Substitutions in a nanobody modelled against a Paraflavitalea carboxypeptidase-like regulatory domain-containing protein

The starting design is a 119-residue nanobody (VHH) that sits across strands and loops of its target, a carboxypeptidase-like regulatory domain-containing protein from Paraflavitalea. All structures and effects of substitutions are computed rather than measured. Numbering is sequential along each chain, without an antibody scheme.

Target: MIRKHALLLLMTVGILQLSWKAVTREERNSTTQQRRSQRTITGTILAAGESTPIEGVSVAVKGTKTVSGTQADGIYYIPVTEKDSILVFSHCDFDTLEVKLTAASEYNISLSRKKNQ

Starting design: EVQLQESGGGLVQAGGSLRLSCAASGRTFGIFIMGWFRQAPGKEREFVAEIELSTGYTYYADSVKGRFTISRDNAKNTVYLQMNSLKPEDTAVYYCAAIDLSGGVKKYWGQGTQVTVSS

Folding the sequences together gives this model.
């Protein structure tokens, strides 16, 4: 009698454990896939012909609200997903540049000063 | 860590041509741009031309556009400045420059080569 009840409890616990592990695995996999679908693009932005870093360059993922910028060292970091294909580099004193993303994670950029005005 | 050696300077008559060379040596793997600047006596050093090593994109000062051409050797680490239709105003010491990005923005300069254009 006790042996039969213990066997049924072990089978029931085993089924619940499998269901619990499956749920946990899917949550973990979803978190992992979310992390793997997002990567950080970085690079240095210099003024063409001057080779000096440009502070305050706006870096945007085209067609999204994702925006970053450069500090005094001219370095930017911007998160992108696998669906994102174009970065837009803009600054009030420089011509706007669009760069098509490939598999690379580093894009060093030269921007040309606007002819003047 | 990066060393630049210019060659090819000299004396040439106005309307003539010269070709400058710059060879980079040392830890060259982080070089993003190589280019040329020049300094005439009593003047500030001015930009002439540059090339992005990974893309091949070139940039020129307005004063030399159409007359000067920067290029790189396929074996890498060497850039050239082909100077055509030279004018007395092009007389200067020409400096090779390299921009390395592997540890922040670092500029390296060569020793310079004299270009003299006689009228």
């Amino acid at each position: 009698m006790i042996r039969k009840h213990a066997l049924l409890l072990l089978m029931t616990v085993g089924i619940l454990q499998l269901s619990w592990k499956a749920v946990t695995r899917e949550e973990r996999n979803s978190t992992t896939q979310q992390r793997r679908s997002q990567r950080t693009i970085t690079g240095t932005i210099l003024a063409a012909g001057e080779s000096t870093p440009i502070e305050g360059v706006s870096v945007a993922v085209k067609g999204t609200k994702t925006v970053s910028g450069t500090q005094a060292d001219g370095i930017y970091y911007i998160p992108v997903t696998e669906k994102d294909s174009i970065l837009v580099f803009s600054h009030c004193d420089f011509d706007t540049l669009e760069v098509k993303l490939t598999a690379a994670s580093e894009y060093n950029i030269s921007l040309s000063r606007k002819k003047n005005q | 860590e990066v060393q630049l050696q210019e060659s090819g300077g000299g004396l040439v008559q106005a309307g003539g041509s010269l070709r400058l060379s710059c060879a980079a040596s040392g830890r060259t793997f982080g070089i993003f741009i190589m280019g040329w600047f020049r300094q005439a006596p009593g003047k500030e050093r001015e930009f002439v031309a540059e090339i992005e090593l990974s893309t091949g994109y070139t940039y020129y000062a307005d004063s030399v556009k159409g007359r000067f051409t920067i290029s790189r050797d396929n074996a890498k680490n060497t850039v050239y400045l082909q100077m055509n239709s030279l004018k007395p105003e092009d007389t200067a010491v020409y400096y090779c420059a390299a921009i390395d990005l592997s540890g922040g923005v670092k500029k390296y300069w060569g020793q310079g080569t004299q270009v003299t254009v006689s009228s």

The binder's three complementarity-determining regions (CDRs) meet target strand residues Thr44, Leu46, Ile109 and Ser110 and loop residues Ala48 to Ser51 and Asn108. In the binder's framework, Phe47 rests on target Gly49 and Asp62 forms a salt bridge with target Lys115. Each step modifies the template, the best design so far.

Step 1. Glu52Asn/Ile99Thr replaces a CDR2 glutamate hydrogen-bonded to target Ser110 and a CDR3 isoleucine lying against target Ser51. The variant is predicted to bind more strongly than the starting design, and becomes the template. Asn52 keeps the Ser110 bond and adds one to the target's Asn108 backbone, while Thr99 both contacts and hydrogen-bonds to Ser51. Binder Tyr59 also gains a bond to the Ser110 backbone. Better polar pairing is the likely reason, though neither substitution is isolated.

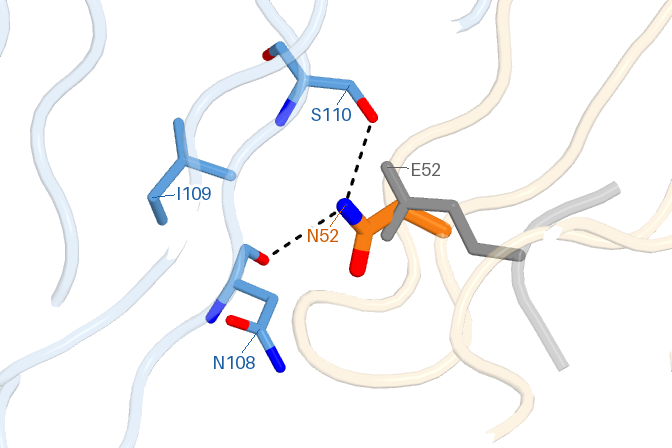
Glu52Asn near target Asn108, Ile109 and Ser110, with the old side chain gray, the new one orange and target residues blue. These views use one predicted model apiece and draw its polar contacts as dashes; the text goes by what most predictions agree on, which may be fewer bonds.

Step 2. Thr55Tyr enlarges a CDR2 residue that grazes target Val99, Asn108 and Ile109. In this model, it appears to weaken binding and is dropped. Tyr55 lies against target Leu97 and Ile109 and bonds to the Ser110 backbone, so its contacts do not explain the loss.

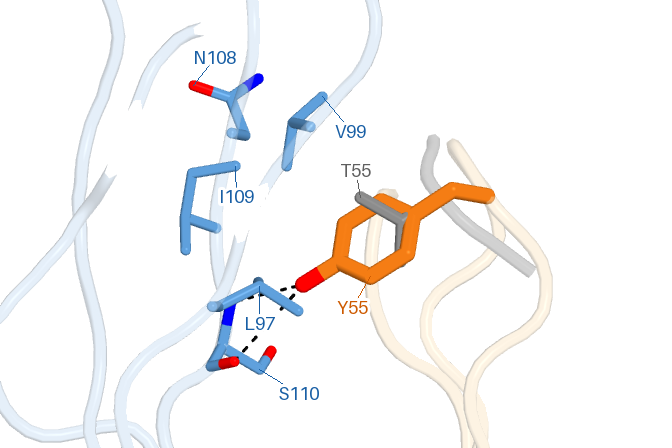
Thr55Tyr near target Leu97, Val99 and Asn108 to Ser110.

Step 3. Ile33Tyr/Asn52Glu alters a CDR1 residue in light contact with target Leu46, Ser51 and Ser110, and the asparagine bonded to Asn108 and Ser110. Following these substitutions, predicted binding is severely impaired, and the template stands. The binder has no reliable placement. Since the starting design accommodates Glu52, crowding by Tyr33 is a plausible cause, though the two are not separated.

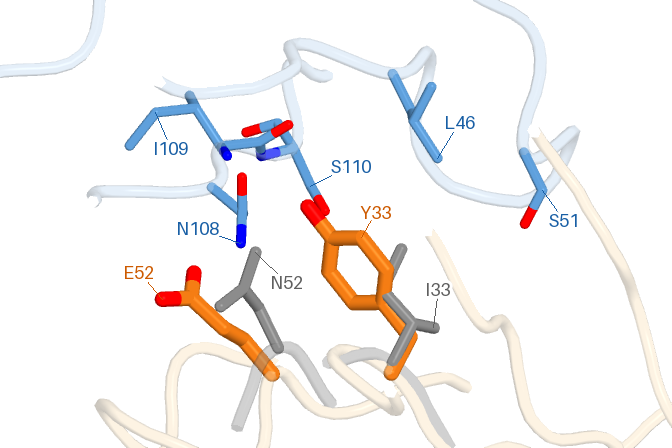
Ile33Tyr/Asn52Glu laid onto the template's pose, near target Leu46, Ser51 and Asn108 to Ser110.

Step 4. Tyr57Phe/Lys107Ser changes a CDR2 ring resting on target Leu97 and a CDR3 lysine skimming target Glu50 and Ser51. Assessed against the target, the variant gives a predicted loss in affinity and is discarded. Phe57 still meets Leu97, whereas Ser107 makes no lasting contact. Removing positive charge near target Glu50 may matter, although the lost tyrosine hydroxyl could also contribute.

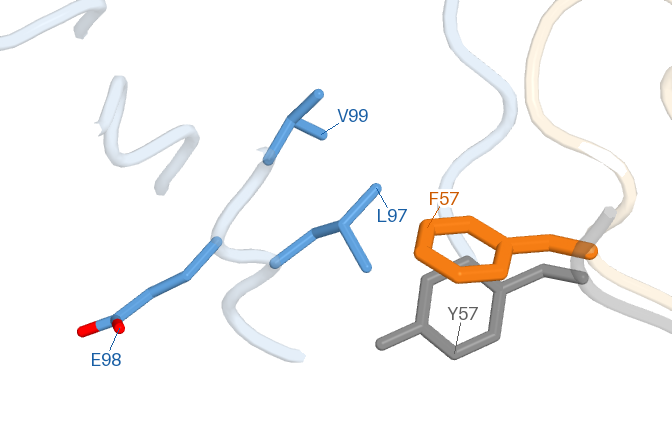
Tyr57Phe near target Leu97, Glu98 and Val99.

Step 5. Glu50Tyr replaces the binder's CDR2 glutamate, which contacts target Ala48 and hydrogen-bonds to the Gly49 backbone. The variant is expected to bind far more weakly than the template and is rejected. No dependable complex emerges, perhaps because a ring cannot reproduce the carboxylate's fit against this loop.

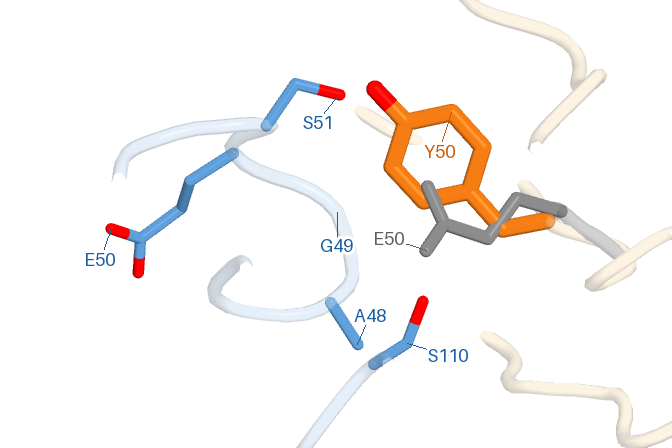
Glu50Tyr laid onto the template's pose, near target Ala48 to Ser51 and Ser110.

Step 6. Phe32Tyr adds a hydroxyl to the CDR1 ring lying on target Leu46 and Asn108. In this model, binding appears no better or worse, so the template stays. Tyr32 keeps Asn108 and hydrogen-bonds to target Glu106 but leaves Leu46, a polar gain that may offset a hydrophobic loss.

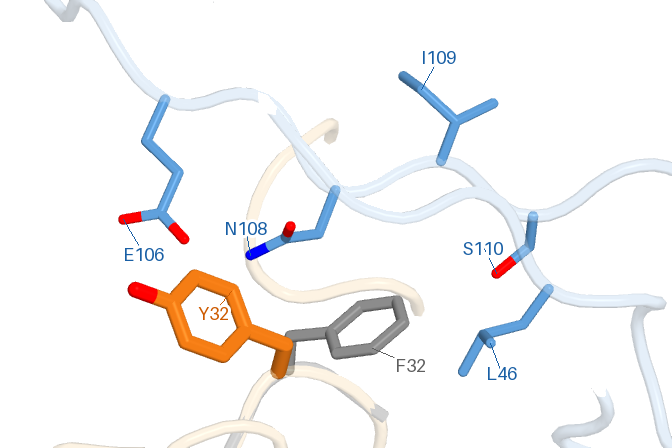
Phe32Tyr near target Leu46, Glu106 and Asn108 to Ser110.

Step 7. Phe32Leu replaces the same ring, on target Leu46 and Asn108, with an aliphatic side chain. Following this substitution, the complex shows improved predicted binding, and Leu32 is carried forward. It keeps Asn108, but both it and binder Val105 lose Leu46. The contacts do not account for the gain; a smaller side chain may simply seat more easily.

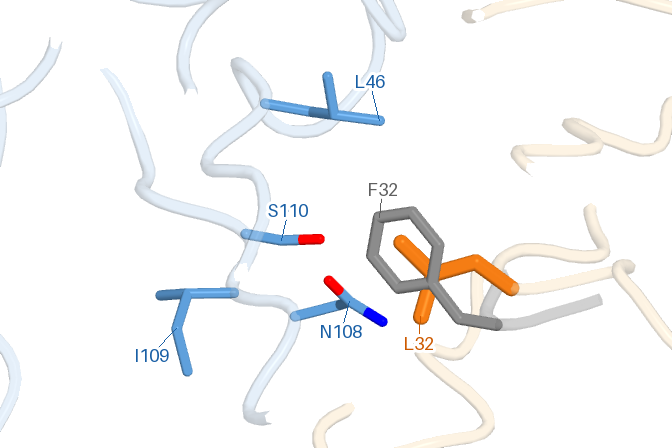
Phe32Leu near target Leu46 and Asn108 to Ser110.

Step 8. Tyr57Asp puts an acid in place of the ring on target Leu97. The variant gives essentially no change in computed affinity, and Tyr57 is retained. Asp57 only brushes Leu97, suggesting that this contact contributes little.

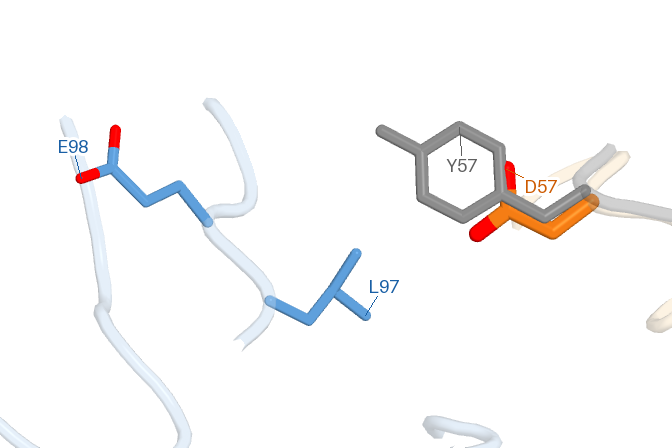
Tyr57Asp near target Leu97 and Glu98.

Step 9. Lys107Ala truncates the lysine that skims target Glu50 and Ser51. The variant is predicted to bind much more weakly than the template and is set aside. Like Ser107, Ala107 has no persistent target contact. So light a contact hardly explains the large loss, but the lysine may attract target Glu50 at a distance or support the shape of CDR3.

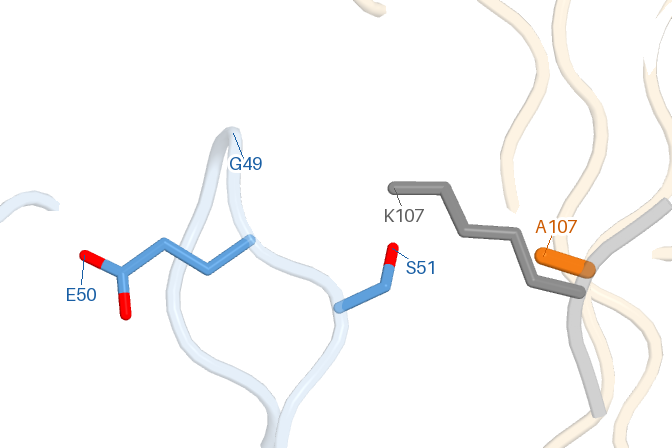
Lys107Ala near target Gly49, Glu50 and Ser51.

Step 10. Tyr59Glu replaces a CDR2 residue that lies on target Ala48 and Ser110 and bonds to the Ser110 backbone. In this model, it appears to leave the binder far worse at binding, and is not kept. Glu59 retains Ala48 and bonds to target Ser112 but gives up Ser110, for which the new bond is probably a poor exchange.

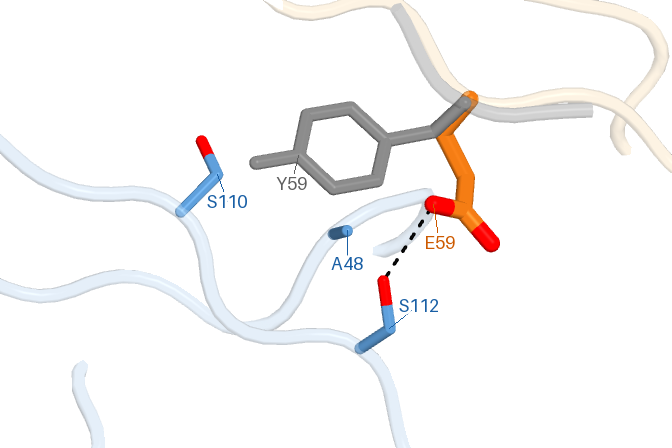
Tyr59Glu near target Ala48, Ser110 and Ser112.

Step 11. Leu101Ile shifts the branch point of a CDR3 side chain touching target Thr44 and Asn108. Following this substitution, predicted binding improves, and the variant becomes the template. Ile101 keeps only Asn108, while binder Leu32 now reaches target Leu46. The altered shape may let CDR1 settle onto that hydrophobic residue.

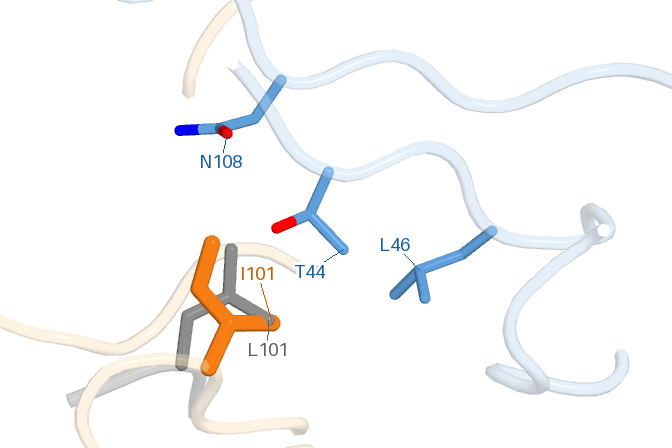
Leu101Ile near target Thr44, Leu46 and Asn108.

Step 12. Phe29Ser changes a CDR1 residue with no sustained target contact. The variant gives about the same computed affinity and is not adopted. Ser29 likewise stays clear of the target, consistent with a position outside the interface.

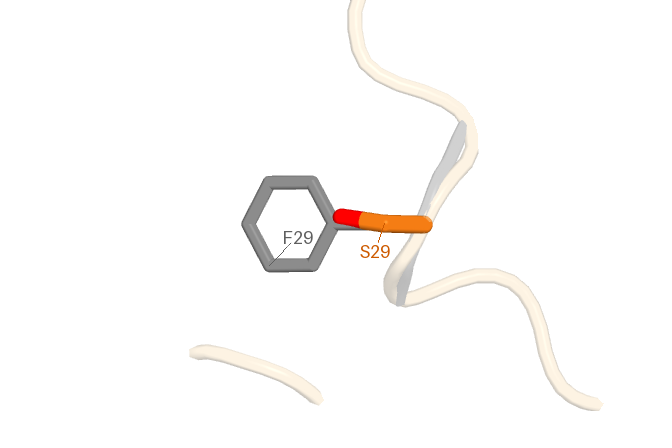
Phe29Ser, with no target residue close enough to draw.

Step 13. Tyr57Leu/Tyr59His replaces the rings on target Leu97 and on target Ala48 and Ser110, respectively. The variant is expected to bind more weakly than the template, which stands. Leu57 preserves the Leu97 contact, while His59, like Glu59, keeps Ala48 but trades Ser110 for a bond to Ser112. That parallel points to position 59 without isolating it.

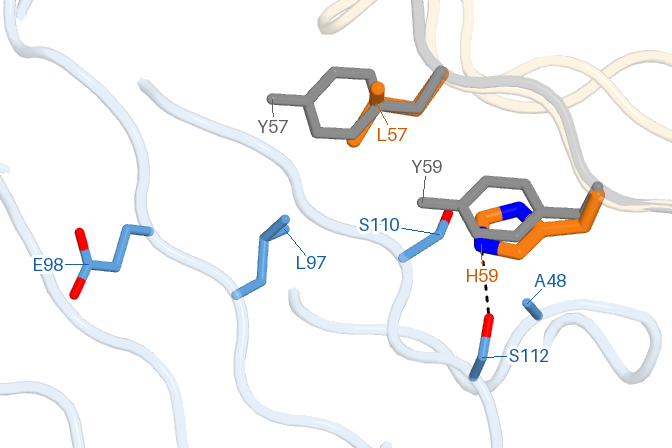
Tyr57Leu/Tyr59His near target Ala48, Leu97, Glu98, Ser110 and Ser112.

Step 14. Thr99Phe replaces the threonine that contacts and hydrogen-bonds to target Ser51. In this model, it appears to weaken binding greatly and is discarded. Phe99 still touches Ser51 but cannot bond to it, and is probably too bulky for this polar site.

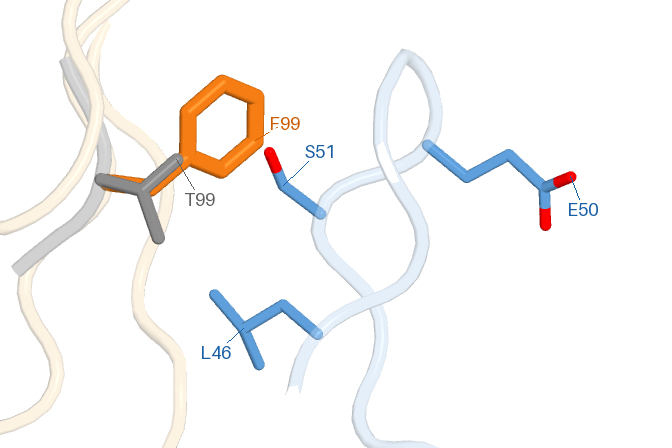
Thr99Phe near target Leu46, Glu50 and Ser51.

Step 15. Tyr57Asp again replaces the ring on target Leu97, now alongside Ile101. Following this substitution, predicted binding is about unchanged, and the template remains. Asp57 makes no stable target contact, further suggesting that packing on Leu97 is dispensable.

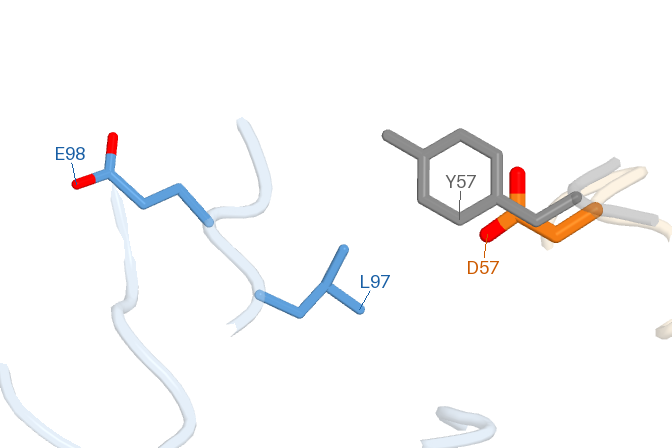
Tyr57Asp near target Leu97 and Glu98.

Step 16. Glu50Met/Ile101Glu alters the binder glutamate held against target Ala48 and Gly49 and the isoleucine on target Asn108. The variant gives a large predicted loss in affinity and is rejected. It cannot be placed with confidence. Methionine lacks the carboxylate that bonds to Gly49, and Glu101 brings charge to a packing position; either could be responsible.

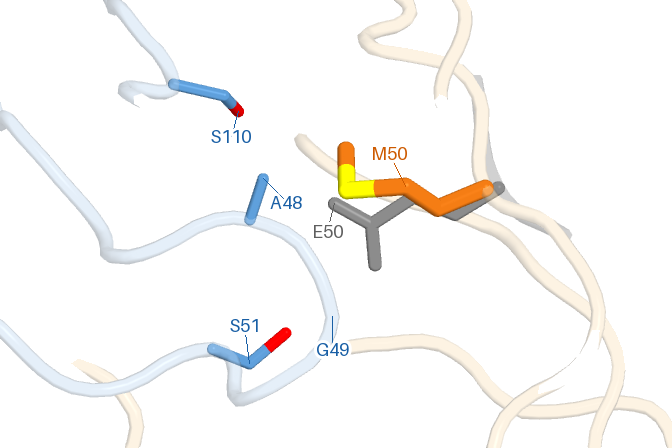
Glu50Met laid onto the template's pose, near target Ala48, Gly49, Ser51 and Ser110.

The best design overall is the template from step 11, carrying Phe32Leu/Glu52Asn/Ile99Thr/Leu101Ile. It has a confidently modelled interface and is predicted to bind far better than the starting design.

Final design: EVQLQESGGGLVQAGGSLRLSCAASGRTFGILIMGWFRQAPGKEREFVAEINLSTGYTYYADSVKGRFTISRDNAKNTVYLQMNSLKPEDTAVYYCAATDISGGVKKYWGQGTQVTVSS

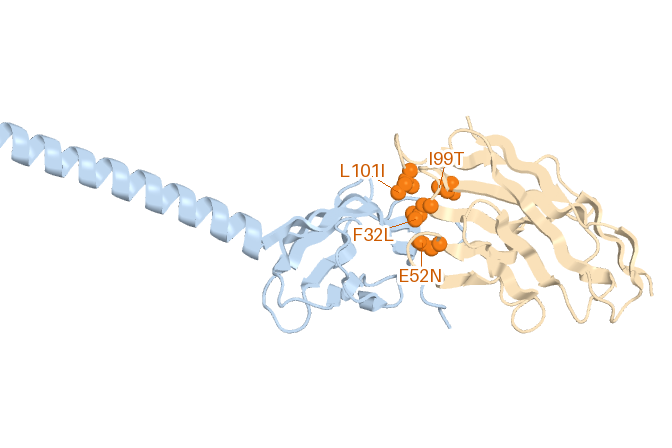
The final complex, with the target pale blue, the binder pale orange and side chains that differ from the start as orange spheres.

Against this target, the predictions favor closely fitted hydrogen bonds from binder Glu50 to the target's Gly49 backbone, from Tyr59 to the Ser110 backbone, and from the small polar pair Asn52 and Thr99 to Asn108, Ser110 and Ser51. Beside target Leu46 and Asn108 they favor aliphatic side chains, leucine at binder position 32 and isoleucine at 101. Binder Lys107 is worth keeping despite its light contact, whereas positions 29 and 57 tolerate serine and aspartate, respectively. The framework contacts of Phe47 and Asp62 persist but are untested, as is Lys65, whose charge lies near the like charge of target Lys115. The predictions disfavor aromatic rings at binder positions 50, 55 and 99, and possibly 33, along with shortening Lys107 or surrendering the hold of Tyr59 on Ser110.